# Nanobody design against a thioesterase domain-containing protein

The nanobody covered a patch of a thioesterase domain-containing protein made up of several strands and two loops. The strands presented basic and hydrophobic side chains, one loop was rich in glycine, and the other carried acidic residues and a proline. Nothing was measured in the laboratory; all structures and binding effects are computational predictions.

Target sequence: MFIASYISQAETALSNFWRTRPLVDDEPIYIARKASCSLHRPLRYDDLARFSVSVNKIGGKSIGFVVAVETGNELAAEVEILWLAVRGDEHDPAPLPEDTRDWLYKYLA

Starting nanobody: EVQLVESGGGLVQAGGSLRLSCVASGIDIRDDIMAWYRQPPGNERDWVATIDPLGTNYADSVKGRFTVSRDNAKNTLYLQMNSLEPEDTATYYCWDDDPDIWGQGTLVTVSS

Predicted complex (target, then binder):
């Protein structure tokens, strides 16, 4: 289905973006707590889509991302993804590392 | 301006129940990631329970006994504490993820 395809590809784009972050010691685990998709116009079967990641929220222990889906320089969809930082077997919420927070601010929309 | 105020703490016998409230002002808590923490006397602050858009999660030590919930109309977070044990004695703190703010705490004392 087109919505599930947008979310799946947006998560791939987010994963690629995330791999470019600075390395930090003792990093928390990030788990997705919400994903939503806003459809502005349909993509055609053979359209070339570009996925662009930005940050829309930096909480004490969470990160909000927006993945813009564009074709022909027009916005086709936006996928919002909320991550919670956690630690340990109980997944208690953990603060964002300082270097990670600083890096995320560079992409804050 | 933005404030979280906990209430409902007090002295209770082991096996008893207590309900904590955290009233927010200056922000709308709907869909925020929020949590309860507790600090036992002479110890560090420990995580108790979280509520977020997907649901609730609990520390193993309170699972099945404590329930976190939210009343959007009252802009209030709750912690229902059942089957209280002396080890639950602590100052309980409400936390909101964005704007990353803490309440001042409410003391819960569980006597044997």

Residues are numbered sequentially along each chain, not by an antibody scheme. In the starting model, binder I33 rested on target L82 and L84, and the framework residues W47 and D60 met the target's E90–P93 loop. CDR2 lay against target R33 and K34, and CDR3 against the stretch from K57 to S62. Each round edited the working design, meaning the best design up to that point.

Round 1. The D98R substitution in CDR3 was predicted to reduce affinity for the target greatly. Binder D98 had rested against target K57, and the variant could not be placed on the target with confidence. Arginine would bring a long, positive side chain up to a lysine, so repulsion or crowding may have been responsible.

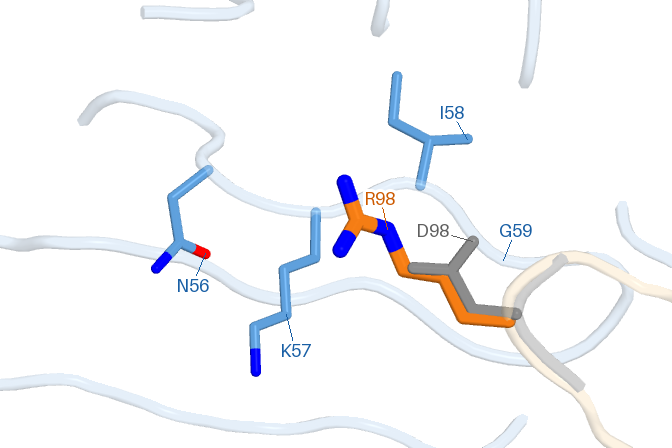
D98R beside target K57 and G59, with the old side chain in gray, the new one in orange and target residues in blue. Throughout, dashed lines are the polar contacts of just the one model drawn; the discussion ignores those that don't recur across predictions.

Round 2. Evaluation of D100S, also in CDR3, placed it far below the working design in predicted binding. Binder D100 had lain against target G60, while the serine variant gave no reliable model of the complex. Serine is shorter and uncharged, and a loop flanked by target K57 and K61 may prefer an acid nearby.

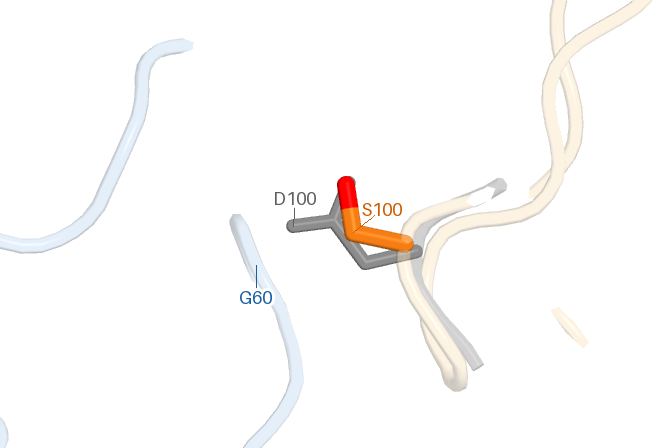
D100S next to target G60.

Round 3. On this prediction, D98G would make binding much weaker. The side chain that had touched target K57 was removed, and no dependable binding arrangement emerged. Glycine also frees the backbone, which could have loosened CDR3 right beside binder D97, the residue hydrogen bonded to the target's G60–S62 segment.

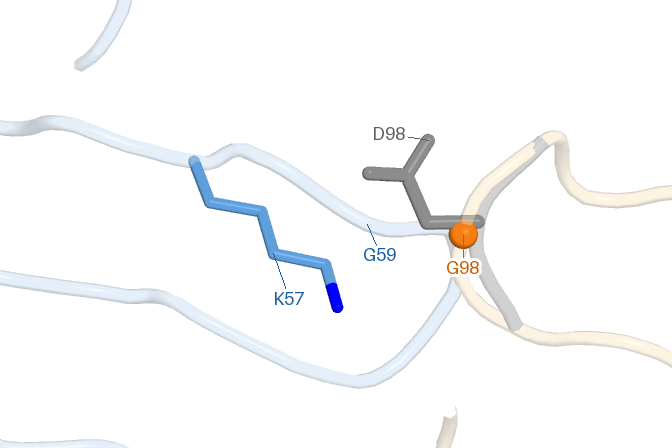
D98G with target K57 and G59.

Round 4. Relative to the working design, G55R in CDR2 seemed to disfavor complex formation strongly in the model. Binder G55 had made no lasting contact, and the variant's position on the target was uncertain, so contacts did not explain the result. The CDR2 turn may need glycine's flexibility, or arginine may be unwelcome near target R33.

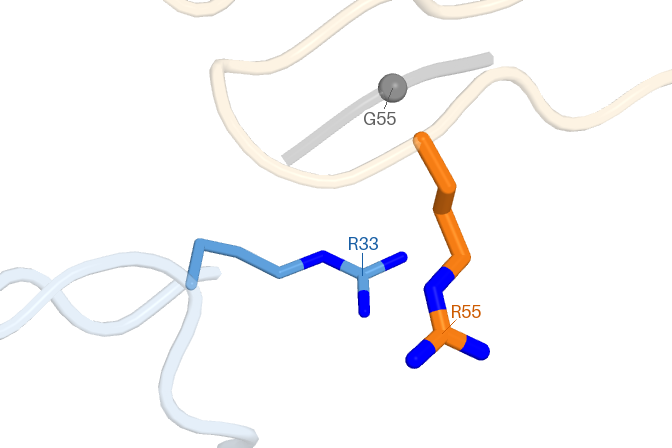
G55R near target R33.

Round 5. The binder with A59W and D98A was a much weaker predicted hit than the working design. Binder A59, at the end of CDR2, had only grazed target E90, and D98 had leaned on target K57. No trustworthy complex was obtained. Either the bulk of tryptophan or the shortened CDR3 side chain could have been at fault.

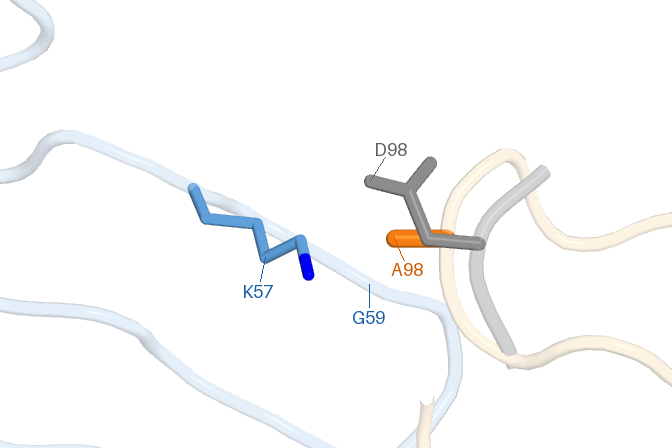
D98A with target K57 and G59.

Round 6. D100E appeared inconsequential for predicted binding, and the working design was kept. Glutamate lay against target G60 as aspartate had. Binder Y37 gained a hydrogen bond to target K61 and binder D98 reached target G59, without a net benefit. Taken with round 2, this suggested that the charge at position 100 mattered more than the exact length of the acid.

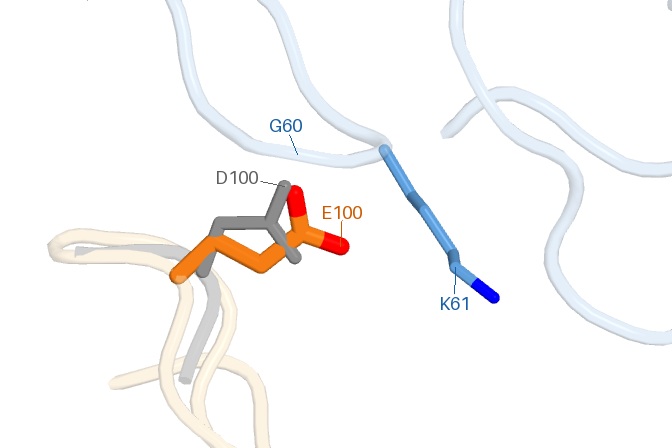
D100E beside target G60 and K61.

Round 7. The L54D and D100S substitutions together were predicted to reduce affinity sharply. Binder L54 in CDR2 had covered part of target R33, and D100 had touched target G60; the variant had no well-defined placement. Because D100S alone had done the same in round 2, this said little about an acid at position 54.

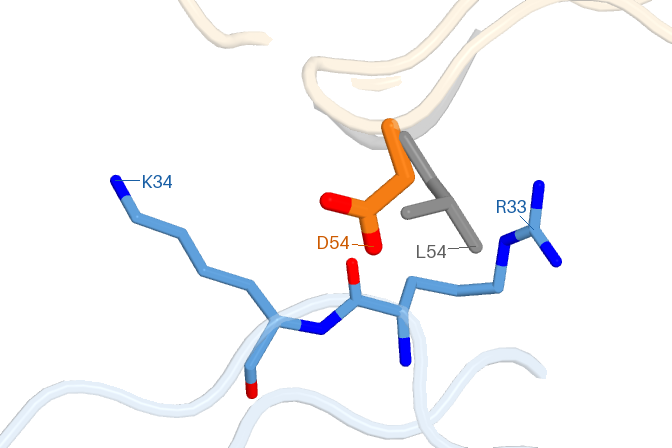
L54D near target R33 and K34, with the variant laid onto the earlier design's pose.

Round 8. Assessment of G55N with D97N placed the pair far below the working design in predicted binding, with no credible complex. Binder G55 had no steady partner. Binder D97, however, had formed a salt bridge with target K57, lain against G59, and hydrogen bonded to the backbone of G60, K61 and S62 and to the S62 side chain. Asparagine loses the charge and replaces one acceptor oxygen with a donor, a plausible mismatch for backbone NH groups. The loss of glycine at 55 could also have contributed.

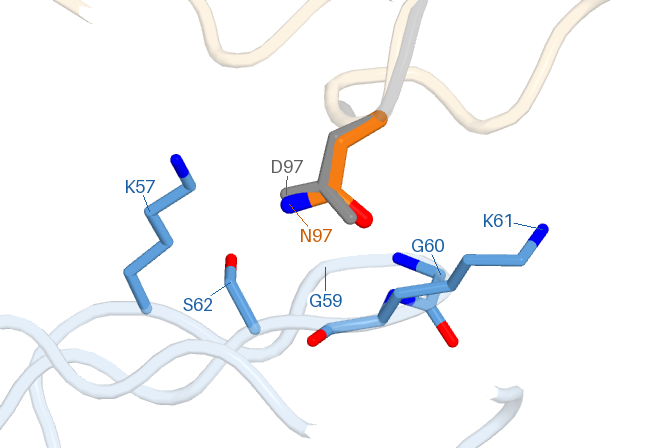
D97N against target K57 and G59–S62, with the variant laid onto the earlier design's pose.

Round 9. On this prediction, R30A in CDR1 combined with P99Y in CDR3 would make binding much weaker. Neither original residue had touched the target consistently, yet the variant could not be positioned reliably. Contacts offered no explanation. An indirect effect on loop shape, such as losing the stiffness of proline, was possible.

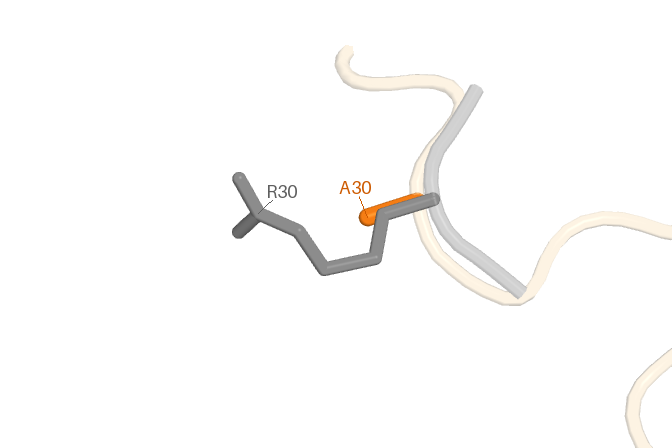
R30A, with no target residue close enough to be drawn.

Round 10. Relative to the working design, A59K seemed to favor complex formation in the model, and it was carried forward. Like alanine, the lysine only brushed target E90. Binder T50 lost its contact with target P93, and binder D46 came near the like-charged target D92, so the contacts did not account for the gain. A likely reason was longer-range attraction to the acidic loop, offsetting the binder's own D46 and D60.

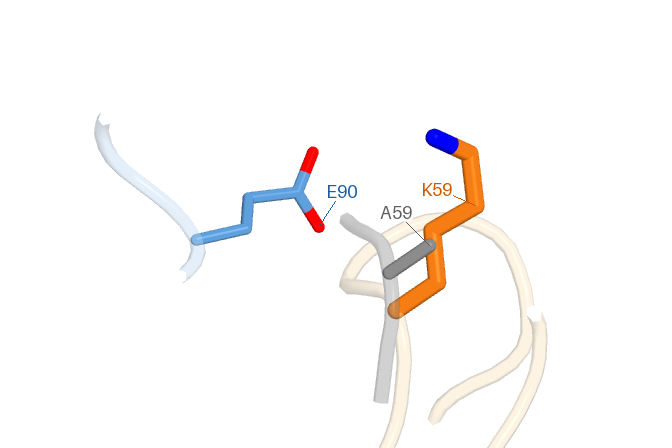
A59K near target E90.

Round 11. The binder with D100Y was a far weaker predicted hit than the working design. Tyrosine touched target K61 as well as G60, binder Y37 hydrogen bonded to K61, and binder D97 settled against both target residues. D97 also lost its salt bridge to target K57. Added contact evidently did not compensate, and as with serine, the missing negative charge may have been the cost.

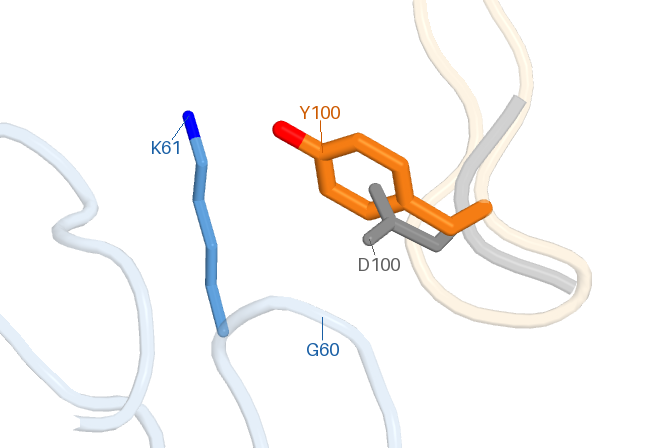
D100Y with target G60 and K61.

Round 12. D52I in CDR2 appeared detrimental to predicted binding. Isoleucine still touched target R33 but could not replace aspartate's salt bridge to it. Binder N57 picked up a hydrogen bond to R33, while binder P53 lost target K34 and L82 and binder L54 lost R33. The charge pair had probably helped to seat the whole loop.

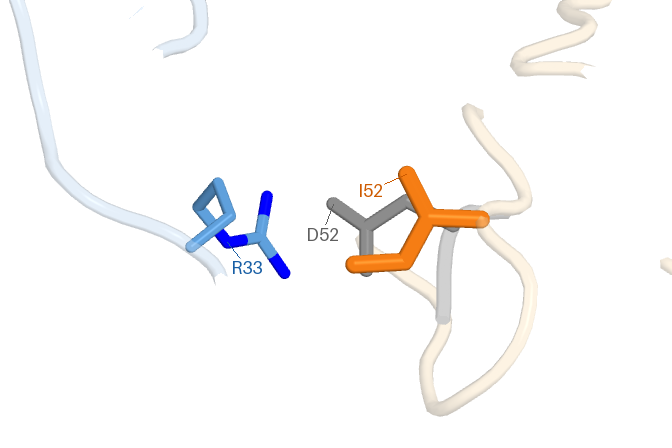
D52I against target R33.

Round 13. The L54Q substitution was predicted to be neutral with respect to affinity and was not kept. Glutamine retained leucine's contact with target R33 and added a hydrogen bond to its backbone. That bond may only have repaid the cost of taking a polar group out of water.

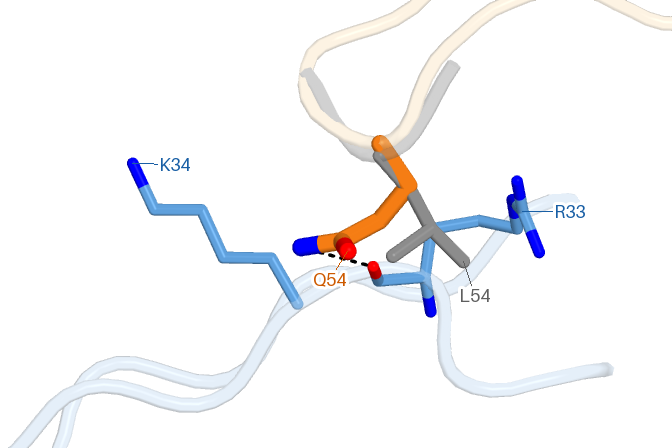
L54Q beside target R33 and K34.

Round 14. Evaluation of K59A with D98E placed the variant below the working design in predicted binding. Alanine again skimmed target E90, and glutamate rested on target K57 as aspartate had. The T50 and D46 changes of round 10 were reversed. Undoing A59K could have explained the decline by itself, so the effect of D98E remained unclear.

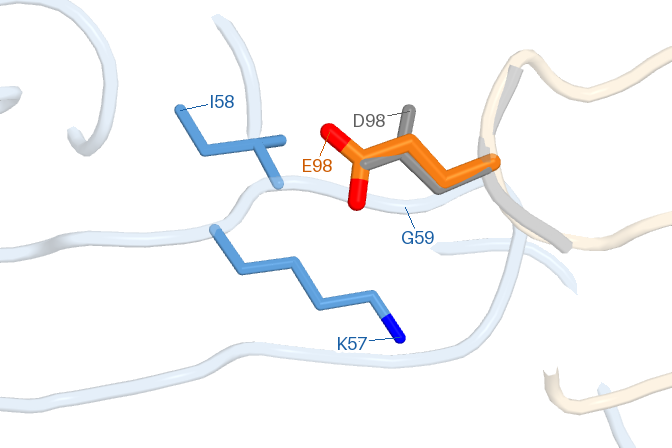
D98E with target K57, I58 and G59.

Round 15. On this prediction, K59D would make binding much weaker. Where lysine had lightly touched target E90, aspartate put a like charge close to it. Several contacts appeared elsewhere, including a salt bridge from binder D31 to target K34 and a hydrogen bond from binder N57 to the E90 backbone, but they did not rescue the design. The order of lysine, then alanine, then aspartate supported an electrostatic reading of position 59.

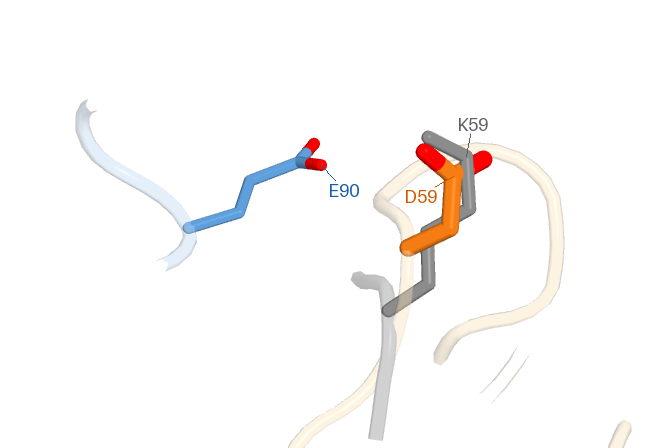
K59D near target E90.

Round 16. Relative to the working design, P53S with D100E seemed to favor complex formation in the model, and both edits were carried forward. Serine gave up proline's contacts with target K34 and L82, while E100 stayed on target G60. Binder L54 reached K34, binder Y37 hydrogen bonded to target K61, and binder K59 formed a salt bridge with target D92. Binder I33 lost target L84, and binder D97 lost its bond to the S62 backbone. A more pliable CDR2 may have let the nanobody settle differently. D100E had been neutral before K59 was present, but P53S was never tried alone, so the gain belonged to the pair.

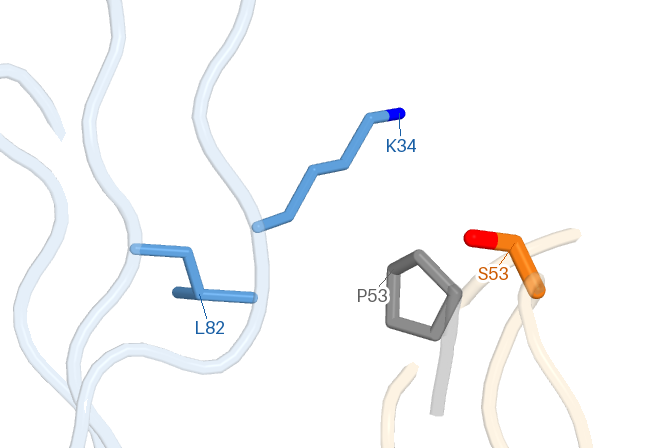
P53S with target K34 and L82.

Round 17. The binder with D98P was a stronger predicted hit and became the working design. Aspartate had been touching target K57 and G59; proline kept K57 and reached the hydrophobic L82. Binder D31 formed a salt bridge with target K34, and binder I33 regained target L84. The L54 contact with K34 was lost, as were the salt bridges from binder K59 to target D92 and binder D97 to target K57. Position 98 therefore did not require an acid. A compact ring that stiffens CDR3 beside P99 could explain why proline fared so differently from flexible glycine and long, positive arginine.

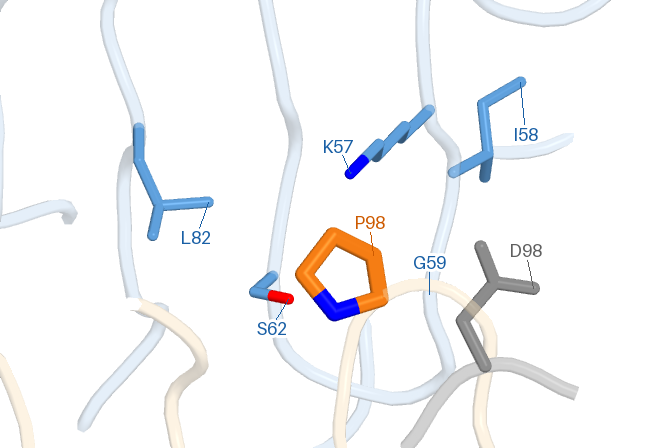
D98P among target K57, G59, S62 and L82.

Round 18. S53G with D97Y appeared highly detrimental to predicted binding. Binder S53 had by then come to rest on target K34, and binder D97 was hydrogen bonded to the target's G60–S62 segment. The variant yielded no convincing complex. Tyrosine would struggle to reproduce the bonds of a small carboxylate in that tight loop, although glycine at 53 may have added to the loss.

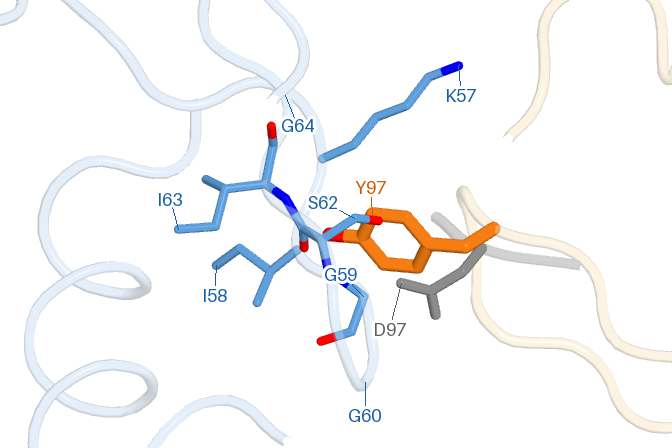
D97Y near target K57–G60 and S62–G64, with the variant laid onto the earlier design's pose.

The best design overall was that of round 17, carrying P53S, A59K, D98P and D100E. Its predicted binding was far better than that of the starting nanobody, and its interface was modelled with confidence.

Final nanobody: EVQLVESGGGLVQAGGSLRLSCVASGIDIRDDIMAWYRQPPGNERDWVATIDSLGTNYKDSVKGRFTVSRDNAKNTLYLQMNSLEPEDTATYYCWDDPPEIWGQGTLVTVSS

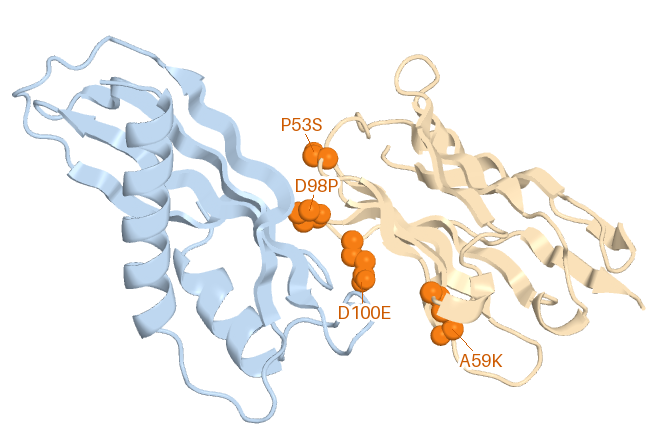
The whole final complex, with the target in pale blue, the binder in pale orange and the side chains that differ from the start as orange spheres.

Against this target, the predictions favored acids facing the basic residues: binder D52 on target R33, D31 on K34, and aspartate or glutamate at 100 beside G60 and K61. Binder D97 supplied the hydrogen bonds to target G60–S62 and looked worth keeping, though it was only ever changed alongside another residue. Binder I33 and P98 provided compact nonpolar cover for target L82, with I33 also on L84, while the unedited W47 and W95 rested on target D92–P93 and K61. Near the acidic E90 loop, lysine was preferred at binder position 59. Position 54 accepted leucine or glutamine, and serine at 53 was favored in combination with E100.

The predictions argued against an acid at 59, isoleucine in place of the acid at 52, serine or tyrosine at 100, arginine or glycine at 98, and arginine in place of G55. Extra contacts alone were a poor guide, and matching the local charge and preserving loop shape seemed to count for more.